# A helical minibinder against a Flavobacteriales sorting-domain protein

The target is a secretion system C-terminal sorting domain-containing protein from Flavobacteriales, possibly just one domain of it. Every structure and outcome described here comes from computation, and none from laboratory measurement.

Target sequence: MKKVYTILLVAGSVISFAQNNTSFEASEGYIVGNMHSQNGWEVSEGNGAILNNQLVSDEQASDGSYSFKNGDQTDFSPKGFPVMGVTKTFEKPADYKNFTISFDAFVTKRNGADFEFTLYTINPDTDEFNPVAGLGMENRGYLYITKDIEYGFDYADAAEGWAINKWNNFRIEVKENEIKYYLNDNLVYTGDNFTKMNIHGLTILHNNYGGDAYYDNFKFNTDDLAVNQIEHKEFKLYPNPVNDYLNFDGNFHEQISTIEVLNTAGQLVLKSDNSVKQLNTSSLSSGVYIVKIKLKDGKMMTRKIIKK

Starting binder, 68 residues: MGEFQGIDDDMSYEEIIATLQKNIASLIEQIAENPGTTHGIMLESLLFAARIYVEKYKRLLEEERRRQ

Backbone model:
Amino acid sequence: MKKVYTILLVAGSVISFAQNNTSFEASEGYIVGNMHSQNGWEVSEGNGAILNNQLVSDEQASDGSYSFKNGDQTDFSPKGFPVMGVTKTFEKPADYKNFTISFDAFVTKRNGADFEFTLYTINPDTDEFNPVAGLGMENRGYLYITKDIEYGFDYADAAEGWAINKWNNFRIEVKENEIKYYLNDNLVYTGDNFTKMNIHGLTILHNNYGGDAYYDNFKFNTDDLAVNQIEHKEFKLYPNPVNDYLNFDGNFHEQISTIEVLNTAGQLVLKSDNSVKQLNTSSLSSGVYIVKIKLKDGKMMTRKIIKK
Amino acid sequence: MGEFQGIDDDMSYEEIIATLQKNIASLIEQIAENPGTTHGIMLESLLFAARIYVEKYKRLLEEERRRQ
Repeated sequence: MKKVYTILLVAGSVISFAQNNTSFEASEGYIVGNMHSQNGWEVSEGNGAILNNQLVSDEQASDGSYSFKNGDQTDFSPKGFPVMGVTKTFEKPADYKNFTISFDAFVTKRNGADFEFTLYTINPDTDEFNPVAGLGMENRGYLYITKDIEYGFDYADAAEGWAINKWNNFRIEVKENEIKYYLNDNLVYTGDNFTKMNIHGLTILHNNYGGDAYYDNFKFNTDDLAVNQIEHKEFKLYPNPVNDYLNFDGNFHEQISTIEVLNTAGQLVLKSDNSVKQLNTSSLSSGVYIVKIKLKDGKMMTRKIIKK
Repeated sequence: MGEFQGIDDDMSYEEIIATLQKNIASLIEQIAENPGTTHGIMLESLLFAARIYVEKYKRLLEEERRRQ
């Protein structure tokens, strides 16, 4: 007997999920748990495993209900070094001549860890990492700014400073010849654009010396990103909850390059390297999973499913 | 990832700098083992941060000497 499935198509919000802007919310496809492989974020490894305290968290938020927790790794033996956290590689490099990023940060402890945010390029001539811009919330309360690729830094003029146990806003404006840094809407540093290379991604690092930071409300503003952002139509995976087989809307499967299914700890539990009309989930235990989908055009998308 | 030595509250600035330099050498080796990967990008960012930390502690050491 043939079942007739009614597919409810919900018009997705224009670009908020697939764009650089994020507040880590469930409406964007995030779930509480390991950040690894959620919407293109990758968590650091340690001792051969994905570190376990870099999380989508509901403990603090400046926008909505969730944020990224850059958490202390008390069970990871080196302190003060190594640095740990996440990276996000952009789908296409952002134009260094006109790029703005802002975010909120909440730090729990003075005199603990340093927390570092870096915009990076992959040098097209050498394939090497170079910093484009960077700021550090230094454990004593200073704000230091990366000023060159030769490990130089300056302390910013942050007379009111950043505060613990409060949300601080940071904004970085990258222009062709200068980079401006703002703390809580005050200009605190202007430096040269010492790299003059397009921005390939970002890292958020924690030196494991105690205390946590939460990051939220990421906003990206660039002509290339805004013009080239692709609207993803809302689609459904069904049924959800799923028993054995997870189906894709209509001909959407024809666009899929790979499918990965992750548990809430961020571990890969199922993979398909080909487009399939349906995914066999019979081997999965009951629970919540993230389905990560890479399209043939290189775009990434995620969906939460419940396995019965 | 290879082993890194930790930094303790009771270390002198000289000891911290020496520890960071050992960790930098380990990072350079690990980066060479991870070309063109997200893990490699993480390690490169860590190397850059570690070298900034060396400069930070050198400045702190100079300040400590001047107070004597």

The binder docks mainly through its second helix. Binder Met42 rests on target Ser44, Val86 and Thr87, and binder Ser45 hydrogen-bonds to target Thr203. Farther along, binder Phe48 and Ile52 meet a patch that includes target Tyr151 and Phe153, while binder Lys56 forms salt bridges with target Asp114 and Glu138. The first helix leans on target Phe81, and the N-terminal loop runs beside target Pro78 to Gly80 and reaches Tyr209.

Each candidate carries one or two swaps in the binder and is compared with the parent sequence, the best design up to that point.

## 1. M42K

The M42K form is predicted to perform worse against the target than the parent sequence. Methionine lies against target Ser44, Val86 and Thr87, whereas lysine leaves them for a salt bridge with target Glu45. The pose shifts, and binder Asp9 loses a hydrogen bond to target Tyr209. The ion pair apparently cannot repay the lost packing, and methionine stays.

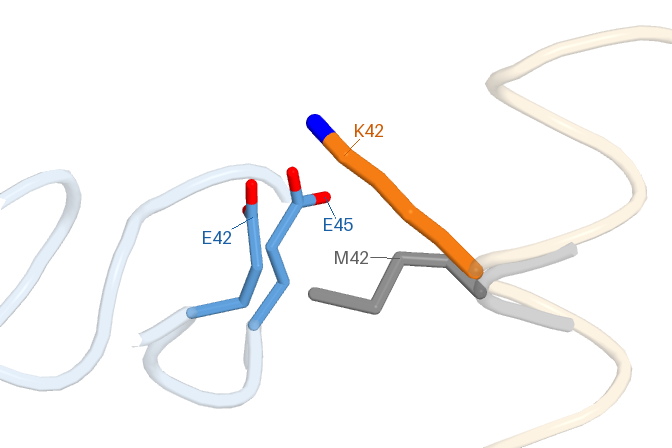
M42K near target Glu42 and Glu45, with the old binder laid onto the new pose, the old side chain gray, the new one orange and target residues blue. Throughout, dashed lines are the polar contacts of just the one model drawn; only those that persist from model to model count as bonds in the text.

## 2. H39Q

The H39Q variant's predicted affinity is higher than that of the parent sequence. Histidine only grazes target Glu45. Glutamine settles against it and hydrogen-bonds to the backbone of target Val43 and Glu45, probably because its flexible amide reaches groups that the rigid ring cannot. This candidate becomes the parent sequence.

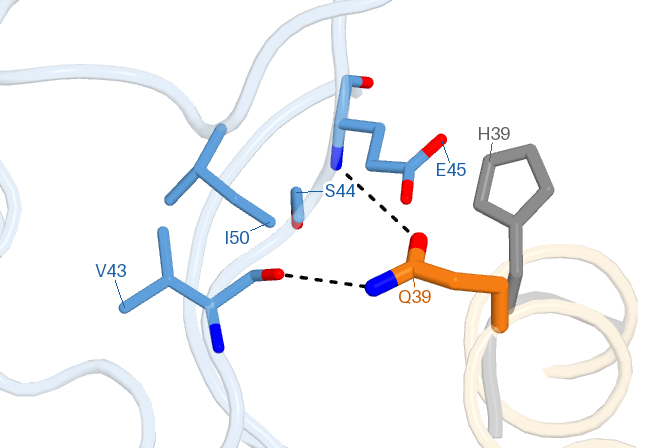
H39Q beside target Val43, Ser44, Glu45 and Ile50.

## 3. E55D

Should E55D be made, recognition of the target is expected to deteriorate. Glutamate lies against target Tyr151, while aspartate, one methylene shorter, contacts Phe153 instead. Binder Phe48 also trades target Ile149 for Thr118. The charge is conserved, so the loss plausibly reflects shorter reach and rearranged packing. Glutamate is kept.

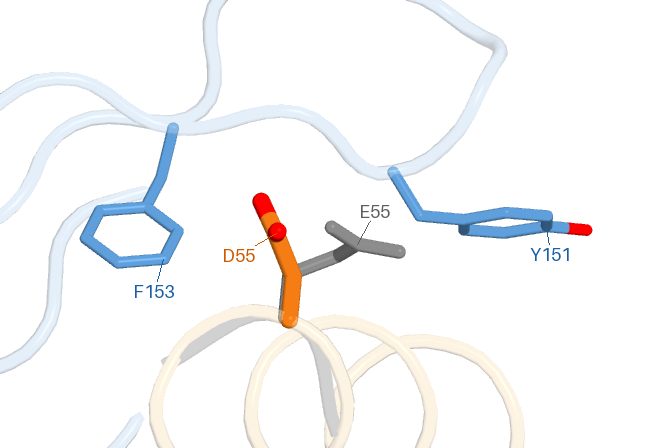
E55D with target Tyr151 and Phe153.

## 4. D8V+E44Y

As a result of D8V+E44Y, computed affinity decreases sharply. In the binder's loop, Asp8 brushes target Tyr209, but valine finds no steady partner. On the second helix, Tyr44 keeps glutamate's contact with target Phe129 and adds Glu128. Hydrogen bonds from binder Asp9 to target Tyr209 and from binder Gln39 to target Val43 disappear. This candidate alone cannot divide the cost between the swaps, and both are dropped.

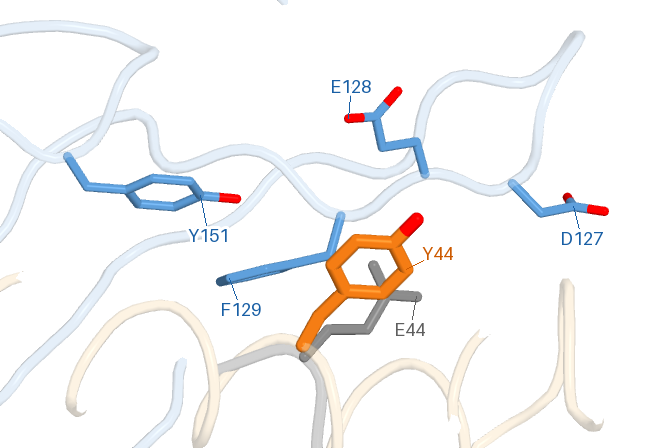
E44Y among target Asp127, Glu128, Phe129 and Tyr151.

## 5. G6L

Built from the parent sequence, the G6L variant is predicted to be the weaker binder. The loop glycine skims target Pro78 and Lys79, and leucine packs against Lys79. However, neighboring binder Ile7 lets go of target Gly80, and binder Ala49 and Tyr53 leave target Pro82. A bulky nonpolar group may disturb the way the two chains' loops fit together. The swap is set aside.

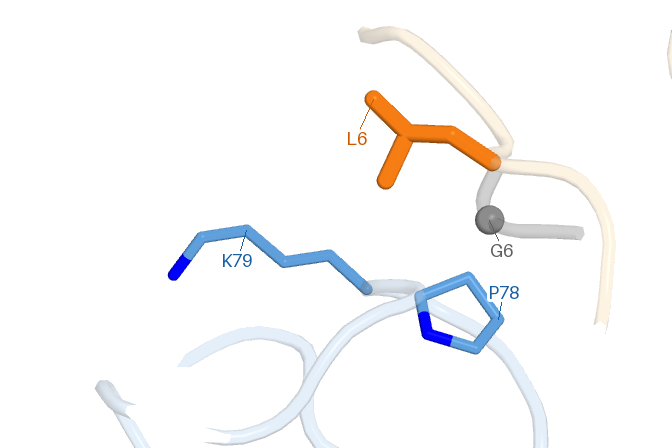
G6L next to target Pro78 and Lys79.

## 6. S45F+Y53E

In the S45F+Y53E variant, the binder's modelled hold on the target is much weaker. Phenylalanine adds contacts with target Thr87 and Tyr120 but cannot make serine's hydrogen bond to Thr203. Glutamate gives up tyrosine's contacts with target Pro82, Asp114 and Asn207, touching Val83 and bringing a negative charge close to Glu116. The pose shifts. Crowding and repulsion are both plausible causes, and neither swap is retained.

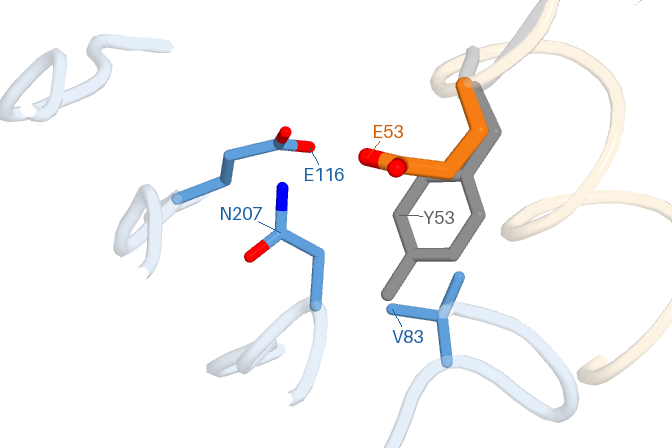
Y53E near target Val83, Glu116 and Asn207, with the old binder laid onto the new pose.

## 7. E44Y

On its own, E44Y is predicted to perform worse than the parent sequence. The ring again extends the contact from target Phe129 to Glu128, but binder Gln39 loses both backbone hydrogen bonds and binder Thr38 leaves target Glu42. The extra surface seems to come at the expense of the helix's first turn. The decline is smaller than in candidate 4, suggesting that D8V added to the loss there. Glu44 remains.

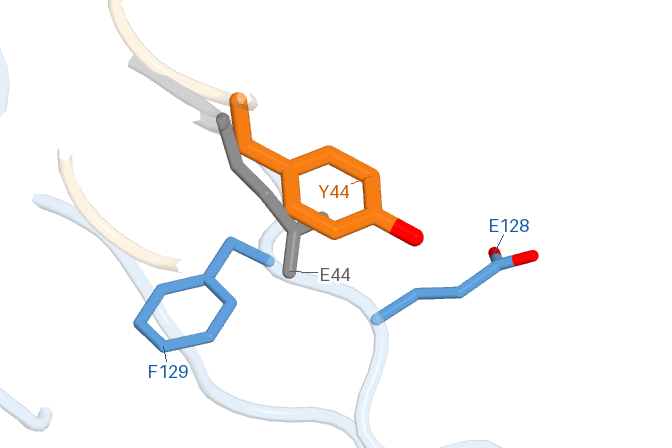
E44Y against target Glu128 and Phe129.

## 8. F48N

The F48N variant's computed affinity is far lower than that of the parent sequence. Phenylalanine spans target Pro131, Thr146, Ile149 and Tyr151, whereas asparagine reaches only Phe129. Binder Ile52 also loses target Phe153. A small polar amide is evidently a poor substitute for a broad ring on this largely nonpolar patch, so phenylalanine stays.

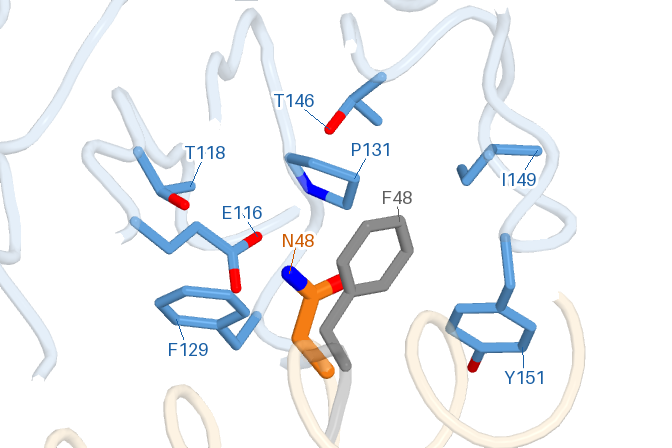
F48N amid target Phe129, Pro131, Thr146, Ile149 and Tyr151.

## 9. Q39R+E55Q

With Q39R+E55Q, recognition of the target is expected to deteriorate greatly. Arginine forms a salt bridge with target Glu45 but forfeits glutamine's backbone hydrogen bonds. Binder Gln55 still lies on target Tyr151, now without a charge, and binder Ser45 loses its bond to target Thr203. Neither swap is isolated, though as with M42K, an ion pair with target Glu45 fails to rescue the candidate. The parent sequence stands.

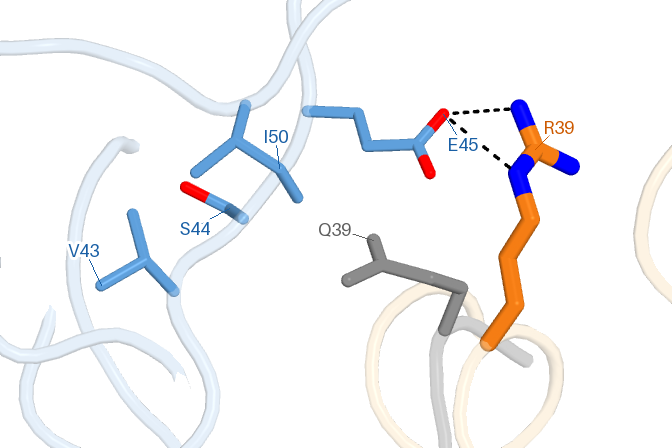
Q39R beside target Val43, Ser44, Glu45 and Ile50.

## 10. S45N

S45N brings a steep decrease in predicted affinity. Asparagine touches target Phe129 and Thr203, as serine does, but makes no hydrogen bond to Thr203, and binder Gln39 loses its backbone bonds too. Phenylalanine also broke the Thr203 bond, which suggests that this site needs a small, precisely placed hydroxyl. Serine is kept.

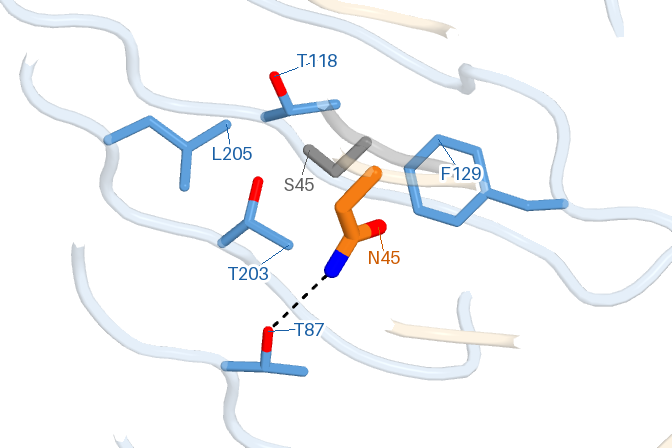
S45N among target Thr87, Thr118, Phe129, Thr203 and Leu205.

## 11. M42L

Made from the parent sequence, the M42L variant is the stronger binder in the prediction. Leucine covers the same target residues as methionine, Ser44, Val86 and Thr87, and binder Gln39 gains contact with target Ser44. So similar a footprint does not fully explain the gain. A branched, less flexible side chain may fit at lower entropic cost while staying on the surface that lysine abandons. This candidate is the new parent sequence.

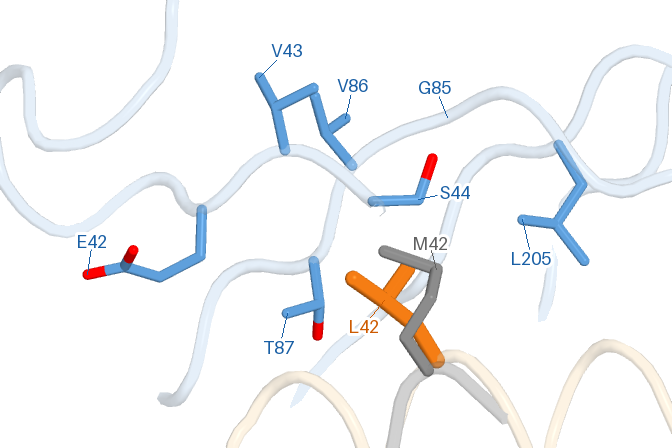
M42L with target Ser44, Gly85, Val86 and Thr87.

## 12. G6D+L46I

In the G6D+L46I variant, the binder's predicted hold on the target is stronger. Where glycine makes only a glancing contact, aspartate packs against target Pro78 and Lys79 and hydrogen-bonds to Ser77 and the Lys79 backbone, bonds that leucine could not offer. On the second helix, isoleucine keeps leucine's contacts with target Phe81, Pro82 and Val83 and adds Leu205. Either swap could be responsible, and both pass into the parent sequence.

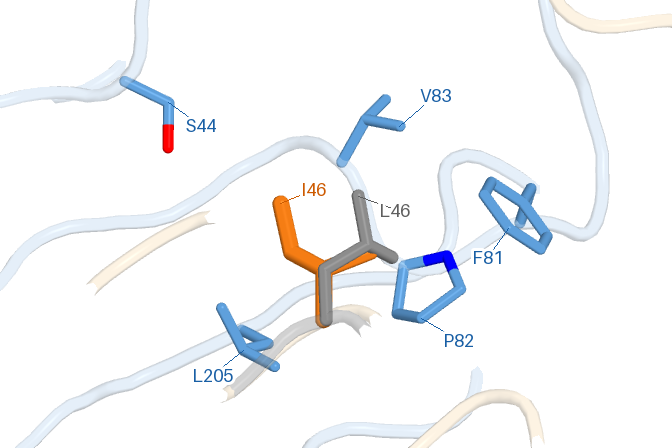
L46I among target Phe81, Pro82, Val83 and Leu205.

## 13. Q5E+R51N

The Q5E+R51N form is predicted to perform on a par with the parent sequence. Binder residue 5 only skims target Pro78 and Lys79, whether glutamine or glutamate. Binder Asn51 stays against target Tyr151 but lacks arginine's hydrogen bond to it. That bond appears dispensable, unless the two swaps offset each other. Neither is carried forward.

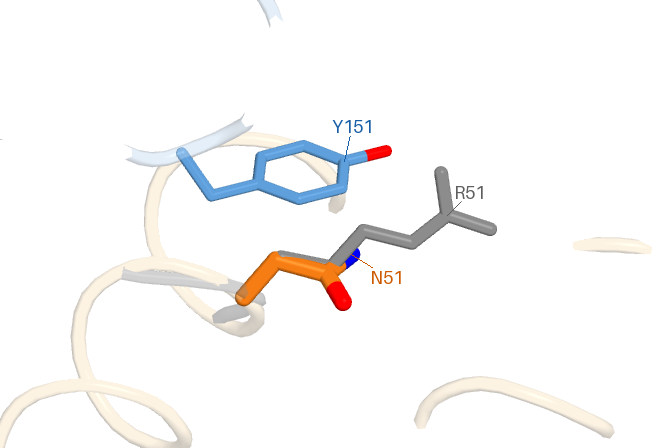
R51N beside target Tyr151.

## 14. Y53H

The Y53H variant's computed affinity is about the same as that of the parent sequence. Tyrosine hydrogen-bonds to target Glu116 and Asn207, while histidine bonds to Glu116 and Tyr144. Both rings lie against target Pro82 and Asn207. Either hydrogen-bond donor seems to suit this acidic neighborhood, where glutamate met a like charge. Tyrosine remains.

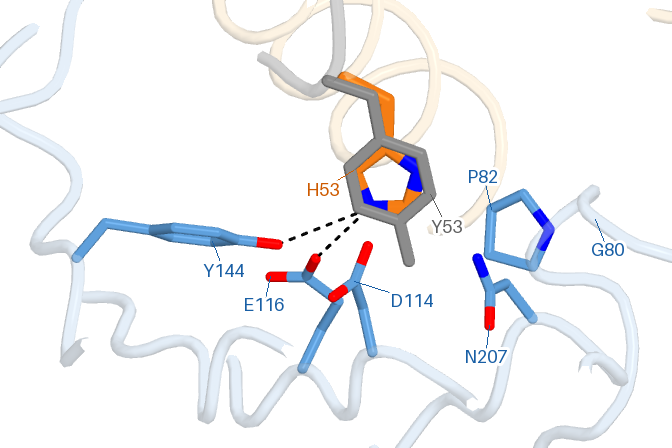
Y53H near target Pro82, Glu116, Tyr144 and Asn207.

## 15. I52W

Should I52W be made, recognition of the target is expected to continue essentially unaltered. Isoleucine sits against target Tyr151 and Phe153, and tryptophan against Tyr144 and Phe153. The larger ring exchanges one aromatic partner for another, which may be why its bulk earns nothing. Isoleucine is retained.

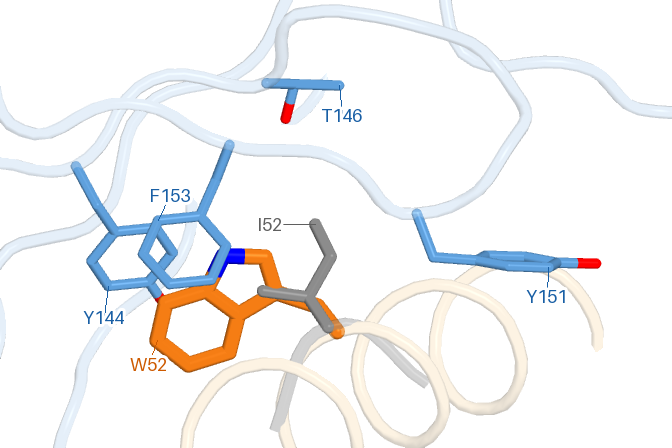
I52W among target Tyr144, Thr146, Tyr151 and Phe153.

## 16. I46G+Y53H

Under I46G+Y53H, predicted affinity roughly holds. Glycine gives up isoleucine's packing on target Phe81, Pro82, Val83 and Leu205, leaving only faint contact with Pro82 and Leu205. Histidine again bonds to target Glu116 and Tyr144. Binder Ile24 and Leu27 gain contacts with target Phe81 and Val83, respectively, perhaps compensating. Since Y53H alone is neutral, the side chain at position 46 seems less important than its contacts suggest. The parent sequence is unchanged.

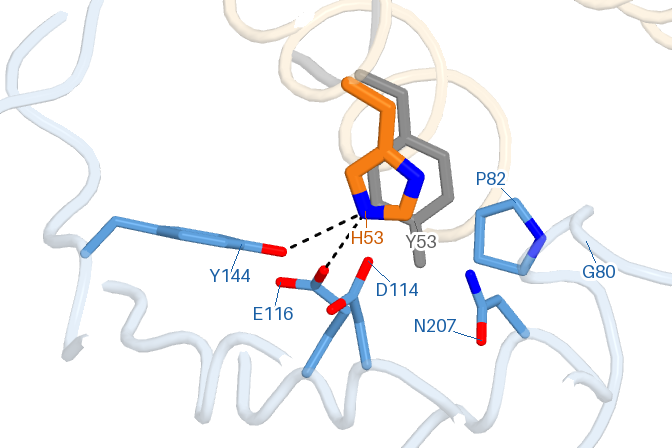
Y53H with target Pro82, Asp114, Glu116, Tyr144 and Asn207.

## The resulting design and what the target favors

The best design overall is candidate 12, which carries G6D+H39Q+M42L+L46I. It is predicted to bind far better than the starting design, with a confidently modelled interface.

Final sequence: MGEFQDIDDDMSYEEIIATLQKNIASLIEQIAENPGTTQGILLESILFAARIYVEKYKRLLEEERRRQ

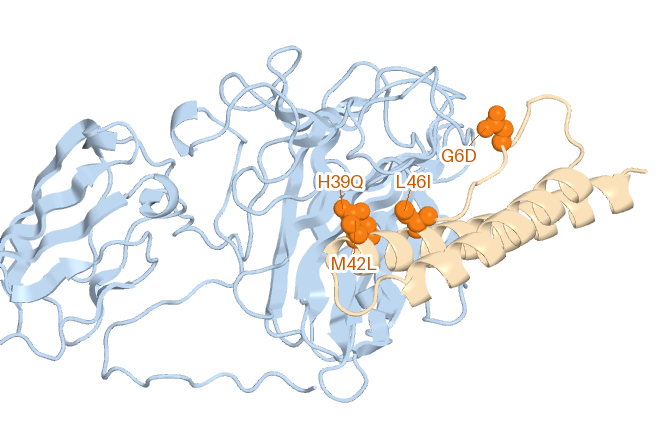
The final complex, with the target pale blue, the binder pale orange and the side chains that differ from the start as orange spheres.

The predictions favor a second helix with a closely matched face. At binder position 39, they prefer glutamine bonded to the backbone of target Val43 and Glu45, and at 42, leucine over target Val86 and Thr87. Position 45 calls for serine's small hydroxyl beside target Thr203, and 48 for a broad nonpolar ring across target Pro131, Ile149 and Tyr151. Glutamate fares better than tyrosine at 44 and better than aspartate at 55. In the binder's loop, Asp6 bonds to target Ser77 and Lys79, although its predicted benefit is seen only together with L46I.

There is more latitude at binder position 52, which accepts isoleucine or tryptophan, and at 53, which accepts tyrosine or histidine. Positions 5, 46 and 51 appear tolerant in paired swaps. The salt bridges of binder Lys56 and the contacts of the first helix with target Phe81 persist, but no swap tests them.

The predictions argue against enlarging binder Ser45, replacing binder Phe48 with a small polar residue, or placing leucine at position 6. They also disfavor trading packing or backbone hydrogen bonds for a salt bridge with target Glu45 and, less certainly, putting an acid beside target Glu116. A new contact is a poor bargain when it unseats those already made.